Scientist: The target is acylphosphatase from unclassified Elusimicrobiota, and the binder is a 69-residue minibinder.

Target sequence: MVESCHIIFKGRVQGVGFRYTVMDIARTYPVKGFVRNLITGDVEVKVEGEKKIIEDFIKSIEKEMKRYIRKSEIDWGEYSGEFSKFEVRF

Starting binder sequence: QQSVEERLERQEEEMRELFRQDLQALEERGGNSSDSRRDRRFFRSRFSRFMRNIRREYREIMRQQERRQ

Predicted structure:
Amino acid sequence: MVESCHIIFKGRVQGVGFRYTVMDIARTYPVKGFVRNLITGDVEVKVEGEKKIIEDFIKSIEKEMKRYIRKSEIDWGEYSGEFSKFEVRF
Amino acid sequence: QQSVEERLERQEEEMRELFRQDLQALEERGGNSSDSRRDRRFFRSRFSRFMRNIRREYREIMRQQERRQ
């Protein structure tokens, strides 16, 4: 089942290559969406795909960026179909 | 074929701009602590890895297109 997931990564997450890491991981999963820096200092990810795939995608990010992430706020929602690729937004 | 190359060039340009912004943010934070040096190494490592991976993906796409011809 295809779903949507919205994640806010909190911690020392900007200026450490977080967005590159997310982009690199996203290349290996059948997911679409975006990653961006928020003015609050957090990193936002919105991602759509199969639920298990999204779960594994998030786990990969958390494993690689463990020392920088203090908290991950994860909210699941309905598939929108609005994304054609995974990209960085500014 | 040119479309693939144009997409790679655009993606590389976007990622280099992201790299420049991150580097500027790191310089604004300053510091020569061991944490600061570790963050800069990790940042550079992740950028380099991503750039290598998108270039490898480009080469694979081009190889597949050549096989079909």
């Amino acid at each position: 089942m295809v779903e949507s997931c919205h994640i806010i990564f909190k911690g020392r997450v900007q200026g450490v290559g977080f967005r590159y890491t997310v982009m690199d991981i996203a290349r290996t999963y059948p997911v679409k969406g975006f990653v961006r820096n928020l003015i609050t200092g957090d990193v936002e990810v919105k991602v759509e795909g199969e639920k298990k795939i999204i779960e594994d995608f998030i786990k990969s990010i958390e494993k690689e960026m463990k020392r920088y992430i203090r908290k991950s706020e994860i909210d699941w929602g309905e598939y929108s179909g609005e994304f054609s690729k995974f990209e960085v937004r500014f | 074929q040119q479309s693939v190359e144009e997409r790679l060039e655009r993606q590389e340009e976007e990622m280099r701009e992201l790299f420049r912004q991150d580097l500027q943010a790191l310089e604004e934070r300053g510091g020569n602590s061991s944490d600061s040096r570790r963050d800069r190494r990790f940042f550079r490592s992740r950028f380099s890895r991503f750039m290598r991976n998108i270039r490898r993906e480009y080469r694979e796409i081009m190889r597949q297109q050549e096989r079909r011809q």

Every structure and binding effect we discuss is a computed prediction, not a laboratory measurement.

First variant: p.Phe50Trp with p.Asn53Gln, both on the binder's second helix. Phe50 lies against the target's Met23, Asp24 and Arg27, while Asn53 hydrogen-bonds to Asp24 and touches Arg27. Does the pair hurt or help binding to the target?

Colleague: Hurts, and badly, according to the predictions. The model no longer settles on a reliable pose, so there are no new contacts to read. Both new side chains are larger, so crowding is a plausible cause, but the pair can't be split. The starting design remains the running best.

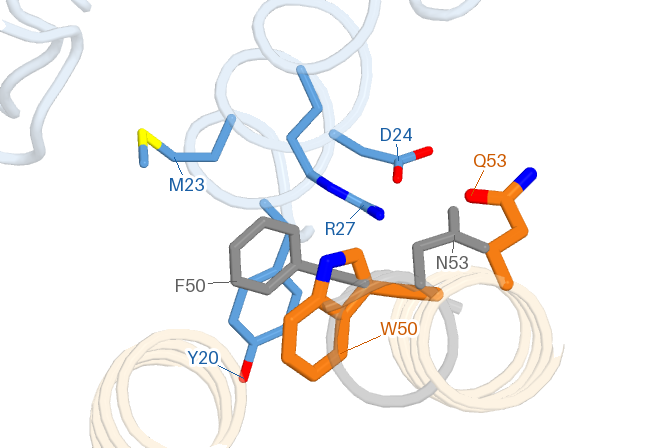
Close-up of p.Phe50Trp and p.Asn53Gln, with the old side chains in gray, the new ones in orange, and the target's Tyr20, Met23, Asp24 and Arg27 in blue. Here and below, any dashes link polar atoms that lie close in one sampled model; only those that persist from model to model count as bonds in the text.

Scientist: Next is p.Asp35Arg, also on helix 2, where Asp35 has no steady contact with the target. Before I put it on the order sheet, tell me: does it hurt binding?

Colleague: No, it is predicted to help, by a clear margin. Arg35 now lies against the target's Arg12, and the binder's Asp39 loses its touch on the target's Tyr68. The contacts don't explain the gain, since two positive charges side by side should, if anything, repel. The mutation is carried forward in the new running best.

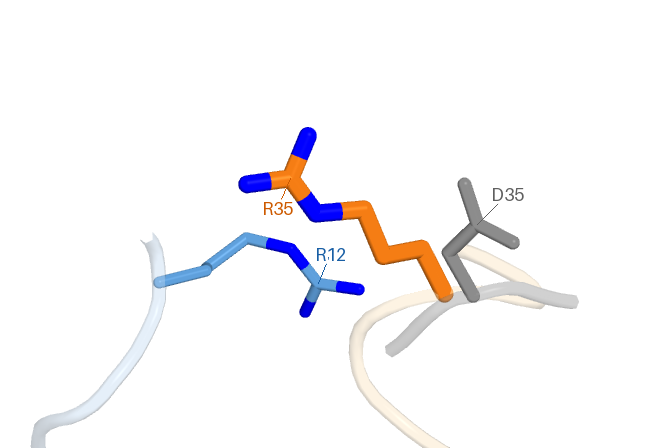
Close-up of p.Asp35Arg beside the target's Arg12.

Scientist: Now p.Arg49Glu with p.Glu57Ser. Arg49 forms salt bridges with the target's Asp24 and Glu64, and Glu57 forms one with the target's Arg27. If the pair were adopted, would it be worth keeping for binding?

Colleague: No, predicted binding falls sharply, and no dependable pose comes out. Glu49 would put a negative charge where the target already has two, which probably repels. Ser57 also gives up a charge that suited Arg27, and the two effects can't be separated. The running best is unchanged.

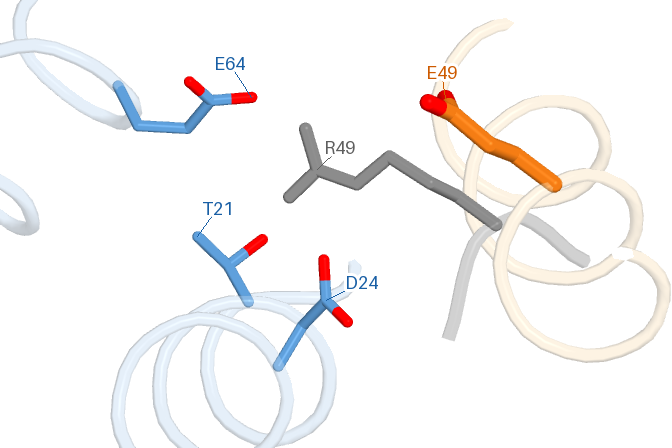
Close-up of p.Arg49Glu with the target's Thr21, Asp24 and Glu64.

Scientist: Same position, different partner: p.Arg49Phe with p.Asp22Glu. Asp22, on helix 1, has a salt bridge with the target's Arg19 and a hydrogen bond to its Tyr20. Arg49 still pairs with Asp24 and Glu64. Hurt or help?

Colleague: Hurts, with a large predicted loss and again no trustworthy pose. Phe49 can't pair with the target's two acids, which is a likely part of the problem. Glu22 keeps its charge but is longer, and its share of the damage is unknown. This variant is dropped.

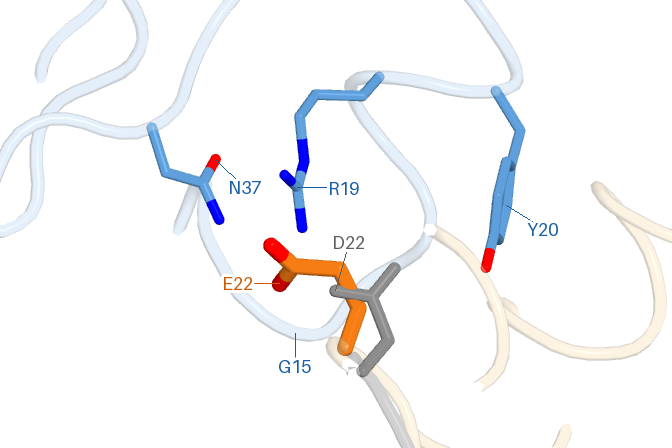
Close-up of p.Asp22Glu, the variant laid onto the earlier design's pose, with the target's Gly15, Arg19, Tyr20 and Asn37.

Scientist: Then p.Arg49Lys alone, which keeps the positive charge facing Asp24 and Glu64. Before it goes on the order sheet, does it hurt binding?

Colleague: Yes, binding is predicted to suffer badly. Yet Lys49 keeps both salt bridges. What disappears is elsewhere on the binder: Phe19 loses its contact with the target's Tyr20, and Phe50 loses Arg27. Those losses may contribute, but they don't fully account for so large a drop. Arg49 stays in the running best.

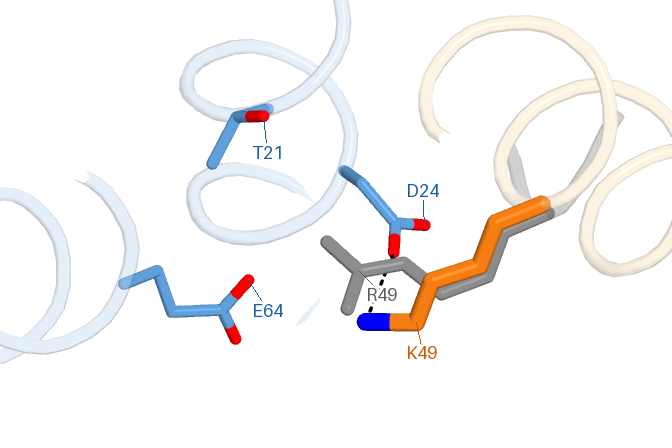
Close-up of p.Arg49Lys with the target's Thr21, Asp24 and Glu64.

Scientist: Next, p.Phe43Ala on helix 2. Phe43 rests on the target's Val16 and Tyr20. If adopted, would it be worth keeping?

Colleague: Yes, predicted binding clearly improves. Ala43 still touches Val16, and its backbone hydrogen-bonds to Tyr20. The binder's Asp22 gains contact with Gly15 and a hydrogen bond to the backbone of Gly17, while Arg29 gains one to the backbone of Gln14. In exchange, Met15 loses Val88, and Phe19 loses its backbone hydrogen bond to Tyr20. The smaller side chain may let the surfaces sit closer. This becomes the running best.

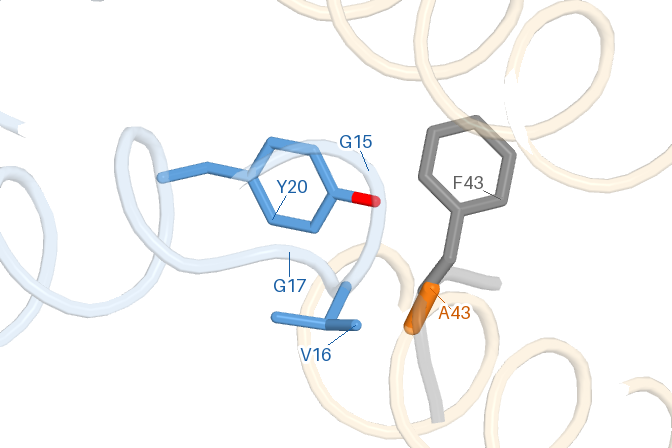
Close-up of p.Phe43Ala with the target's Gly15, Val16, Gly17 and Tyr20.

Scientist: Now p.Arg29Ser with p.Arg46Asn. Arg29, on helix 1, hydrogen-bonds to the backbone of the target's Gln14. Arg46, on helix 2, touches Tyr20 and has a salt bridge with Glu64. Hurt or help?

Colleague: Hurts, with a large predicted loss. Ser29 has no steady contact with the target. Asn46 keeps Tyr20 and hydrogen-bonds to Thr21, but its salt bridge is gone, and Met15 picks up Met23. Ser29 is probably too short to replace the arginine, though the pair leaves the blame shared. The running best stands.

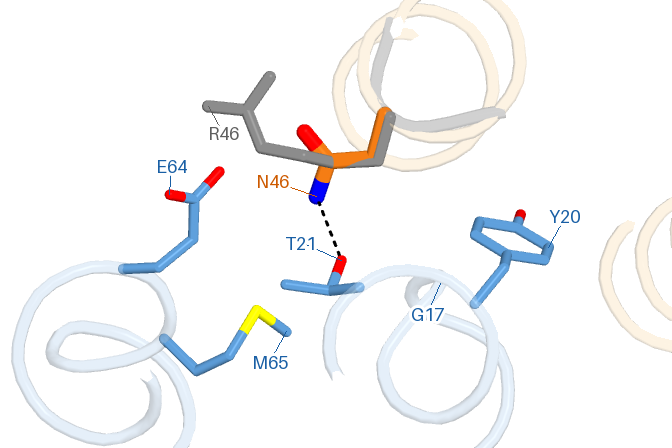
Close-up of p.Arg46Asn with the target's Gly17, Tyr20, Thr21, Glu64 and Met65.

Scientist: What about p.Arg46Gln by itself, with the same Tyr20 contact and Glu64 salt bridge at stake? Does it hurt binding, before I order it?

Colleague: No, it is predicted to be essentially neutral. Gln46 hydrogen-bonds to the target's Thr21 and Glu64, and those polar contacts may make up for the lost charge. With no gain to bank, Arg46 stays.

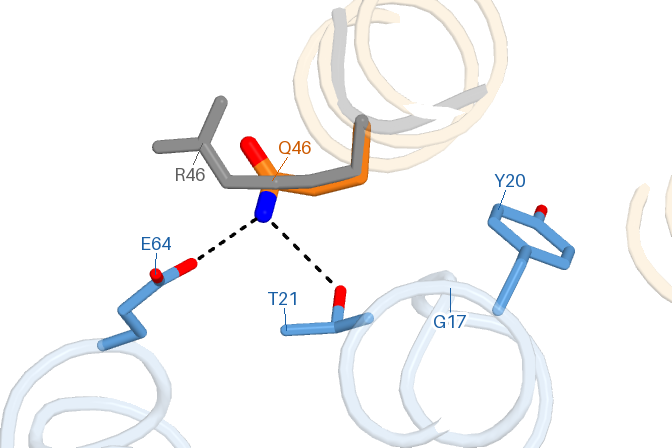
Close-up of p.Arg46Gln with the target's Gly17, Tyr20, Thr21 and Glu64.

Scientist: Next, p.Gln21Asp with p.Asn53Lys. Gln21, on helix 1, hydrogen-bonds to the target's Arg19, and Asn53 hydrogen-bonds to Asp24 and touches Arg27. Would the pair be worth keeping?

Colleague: No, binding is predicted to decline steeply. On paper the contacts look sound: Asp21 forms a salt bridge with Arg19, and Lys53 forms one with Asp24. Only the touch on Arg27 is missing, so the contacts don't explain the result. Neither mutation is carried forward.

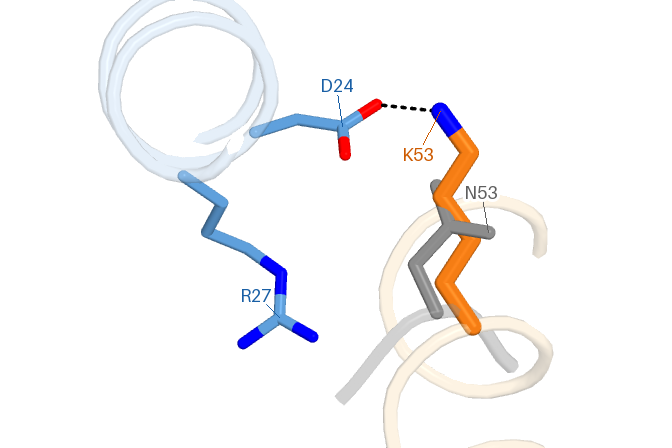
Close-up of p.Asn53Lys with the target's Asp24 and Arg27.

Scientist: Then p.Phe50Thr with p.Glu57His. Phe50 covers the target's Met23, Asp24 and Arg27, and Glu57 holds a salt bridge with Arg27. Hurt or help?

Colleague: Helps, clearly, in the predictions. Thr50 touches Tyr20 and Asp24, and His57 still lies against Arg27 without the salt bridge. The binder's Met15 now reaches Tyr20 and Met23, perhaps because the smaller Thr50 leaves it room. Asn53 trades its touch on Arg27 for one on Asp24, and Asp22 loses its hydrogen bond to Tyr20. Both mutations enter the running best, with the credit shared.

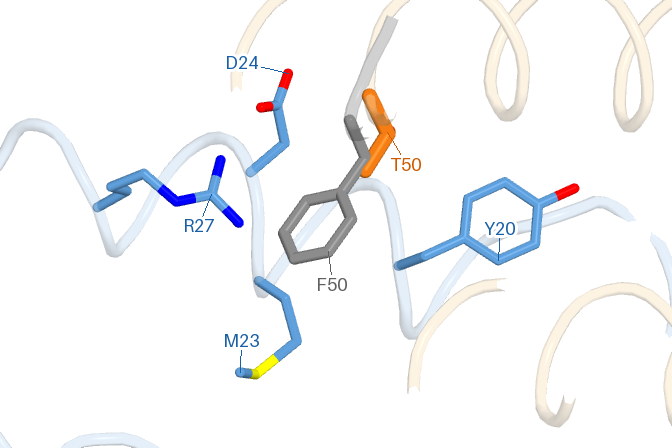
Close-up of p.Phe50Thr with the target's Tyr20, Met23, Asp24 and Arg27.

Scientist: With those changes in place, p.Arg49Lys comes up again. Arg49 still bridges Asp24 and Glu64. Does the mutation hurt binding now?

Colleague: No, this time it is predicted to make almost no difference. Lys49 keeps Glu64 but loses Asp24, while the binder's Arg46 gains a hydrogen bond to Thr21. The same swap was costly earlier, so its effect seems to depend on the surrounding residues. Arg49 is retained.

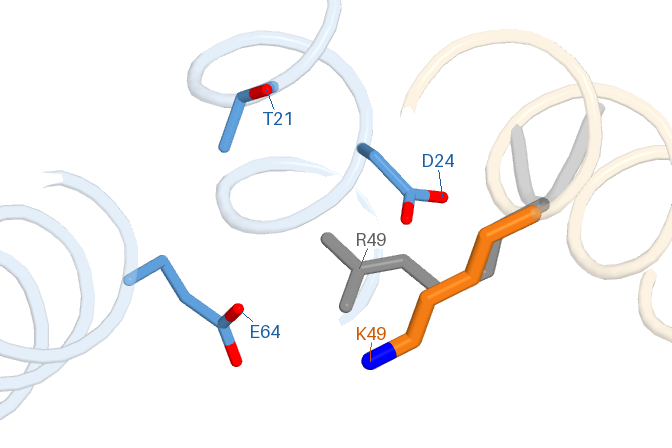
Close-up of p.Arg49Lys on the later design, with the target's Thr21, Asp24 and Glu64.

Scientist: Now p.Leu18Asp with p.Phe42Trp. Leu18, on helix 1, nestles among the target's Arg19, Tyr20, Val88 and Phe90. Phe42, on helix 2, covers Met65, Arg67 and Tyr68. Worth keeping?

Colleague: No, predicted binding collapses, and the pose can't be trusted. Asp18 would put a charge among largely greasy neighbors, which is a likely cost. The part played by Trp42 can't be isolated. The running best is unchanged.

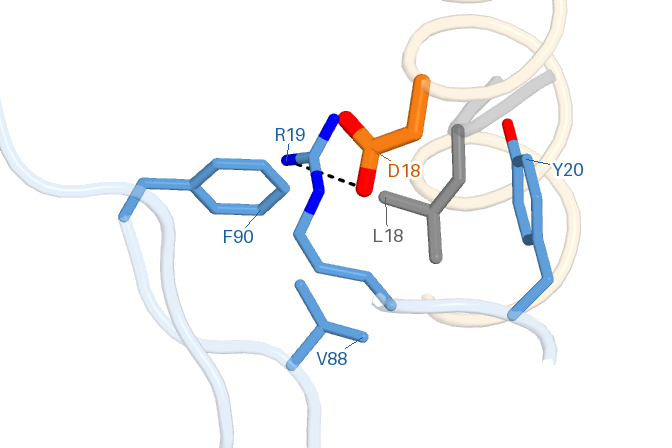
Close-up of p.Leu18Asp with the target's Arg19, Tyr20, Val88 and Phe90.

Scientist: Next, p.Gln21Tyr alone. Gln21 hydrogen-bonds to the target's Arg19. Does tyrosine hurt or help?

Colleague: Hurts, by a wide predicted margin, and no firm pose emerges. Tyrosine is much bulkier than glutamine, so it may simply not fit. Gln21 remains.

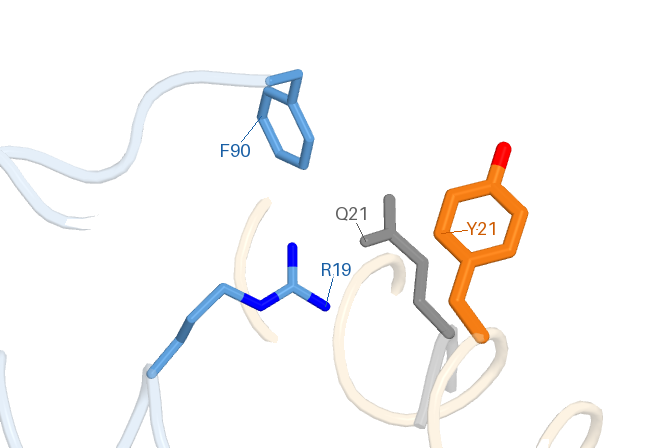
Close-up of p.Gln21Tyr with the target's Arg19 and Phe90.

Scientist: Then p.Leu26Phe with p.Phe47Ile. Leu26, on helix 1, sits on the target's Gly15, and Phe47, on helix 2, sits on Tyr20. Before I order the pair, does it hurt binding?

Colleague: Yes, the predicted loss is severe, and the complex has no well-defined pose. Phe26 may be too large beside Gly15, and Ile47 gives up an aromatic ring that faced Tyr20. Either could be responsible. Both original residues stay.

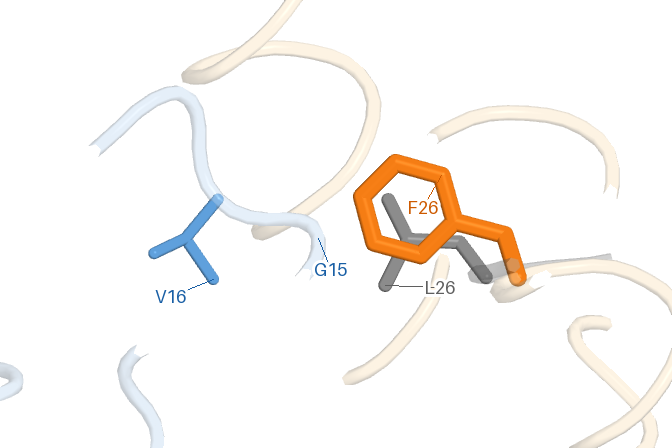
Close-up of p.Leu26Phe with the target's Gly15 and Val16.

Scientist: Next, p.Arg46Lys with p.Phe47Tyr. Arg46 has its salt bridge with Glu64, and Phe47 its contact with Tyr20. Would the pair be worth keeping?

Colleague: No, binding is predicted to decline, plainly though not drastically. Lys46 keeps the salt bridge and also touches Tyr20, and Tyr47 keeps Tyr20 as well. However, the binder's Thr50 loses Tyr20, and Ile54 loses Arg27. Those losses may be the cause, but neither mutation can be singled out. The pair is set aside.

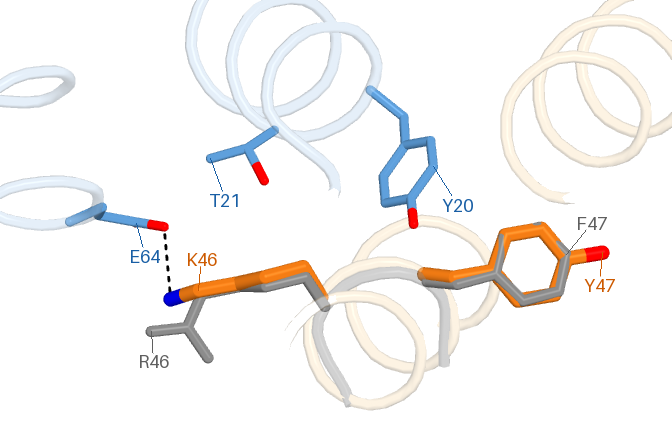
Close-up of p.Arg46Lys and p.Phe47Tyr with the target's Tyr20, Thr21 and Glu64.

Scientist: Now p.Asp39Glu on helix 2. Asp39 forms a salt bridge with the target's Arg12, touches Val16 and Tyr68, and hydrogen-bonds to Tyr68. Hurt or help?

Colleague: Hurts, with a large predicted loss and no pose to rely on. The charge is the same, so the extra length of glutamate is the likely trouble. Asp39 stays.

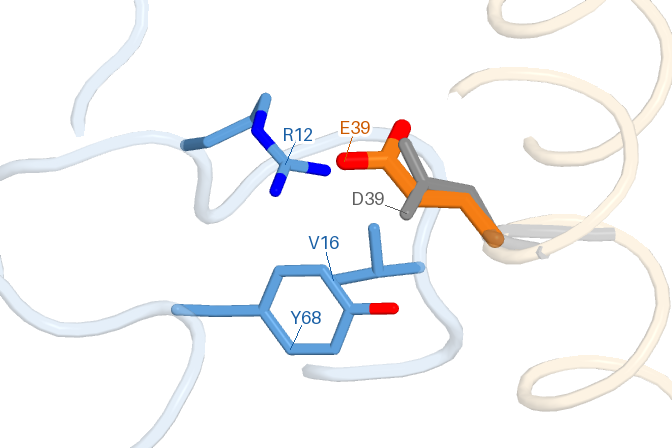
Close-up of p.Asp39Glu, the variant laid onto the earlier design's pose, with the target's Arg12, Val16 and Tyr68.

Scientist: Next, p.Glu14Leu with p.Ile54Leu. Glu14, on helix 1, makes only marginal contact with the target's Val88, and Ile54, on helix 2, lies against Arg27. Does the pair hurt binding?

Colleague: No, it is predicted to help, clearly. Leu14 now rests on Val88 and Phe90, while Leu54 keeps the contact with Arg27. A greasy side chain suits that greasy patch better than a charged one, so Leu14 is the likelier contributor, though the two weren't separated. Both are carried forward.

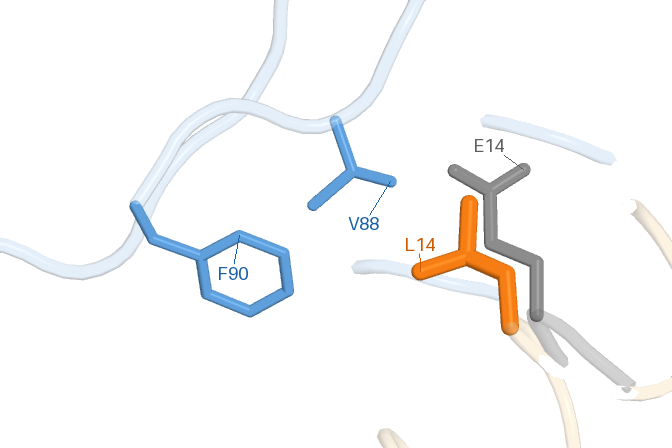
Close-up of p.Glu14Leu with the target's Val88 and Phe90.

Scientist: That was the last variant. Where does the design end up?

Colleague: This last running best is the overall best, predicted to bind far better than the start. It carries p.Glu14Leu, p.Asp35Arg, p.Phe43Ala, p.Phe50Thr, p.Ile54Leu and p.Glu57His.

Final binder sequence: QQSVEERLERQEELMRELFRQDLQALEERGGNSSRSRRDRRFARSRFSRTMRNLRRHYREIMRQQERRQ

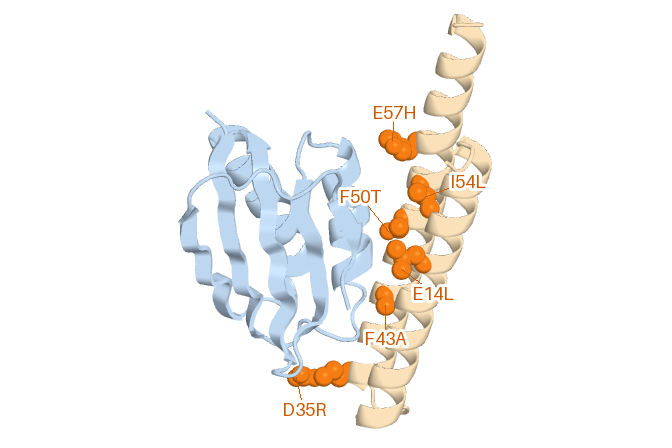
The whole final complex, with the target in pale blue, the binder in pale orange, and the side chains that differ from the start as orange spheres.

Scientist: So what does this target want from a binder?

Colleague: On helix 1, the predictions favor greasy side chains at 14 and 18, facing the target's Val88 and Phe90. Position 21 favors glutamine near Arg19: tyrosine fails alone, and aspartate fails in a pair. Asp22 and Arg29 serve the loop around Gly15, though their replacements were only tried in pairs.

On helix 2, keep aspartate at 39, because even glutamate is predicted to be costly. Position 49 should be positive, facing Asp24 and Glu64. Arginine is the safer choice, since lysine is harmful in one background and neutral in another. Position 46 is more tolerant, with glutamine alone matching arginine.

Small residues are favored at 43 and probably at 50, where threonine arrived alongside His57 and tryptophan failed alongside Gln53. Leu26, Phe42, Phe47 and Asn53 are best left alone, but that advice rests on paired mutations. Arg35 is favored too, for reasons the contacts don't show.

Above all, avoid negative charge facing Asp24 and Glu64, charge in the greasy patch, and added bulk where the fit is already close.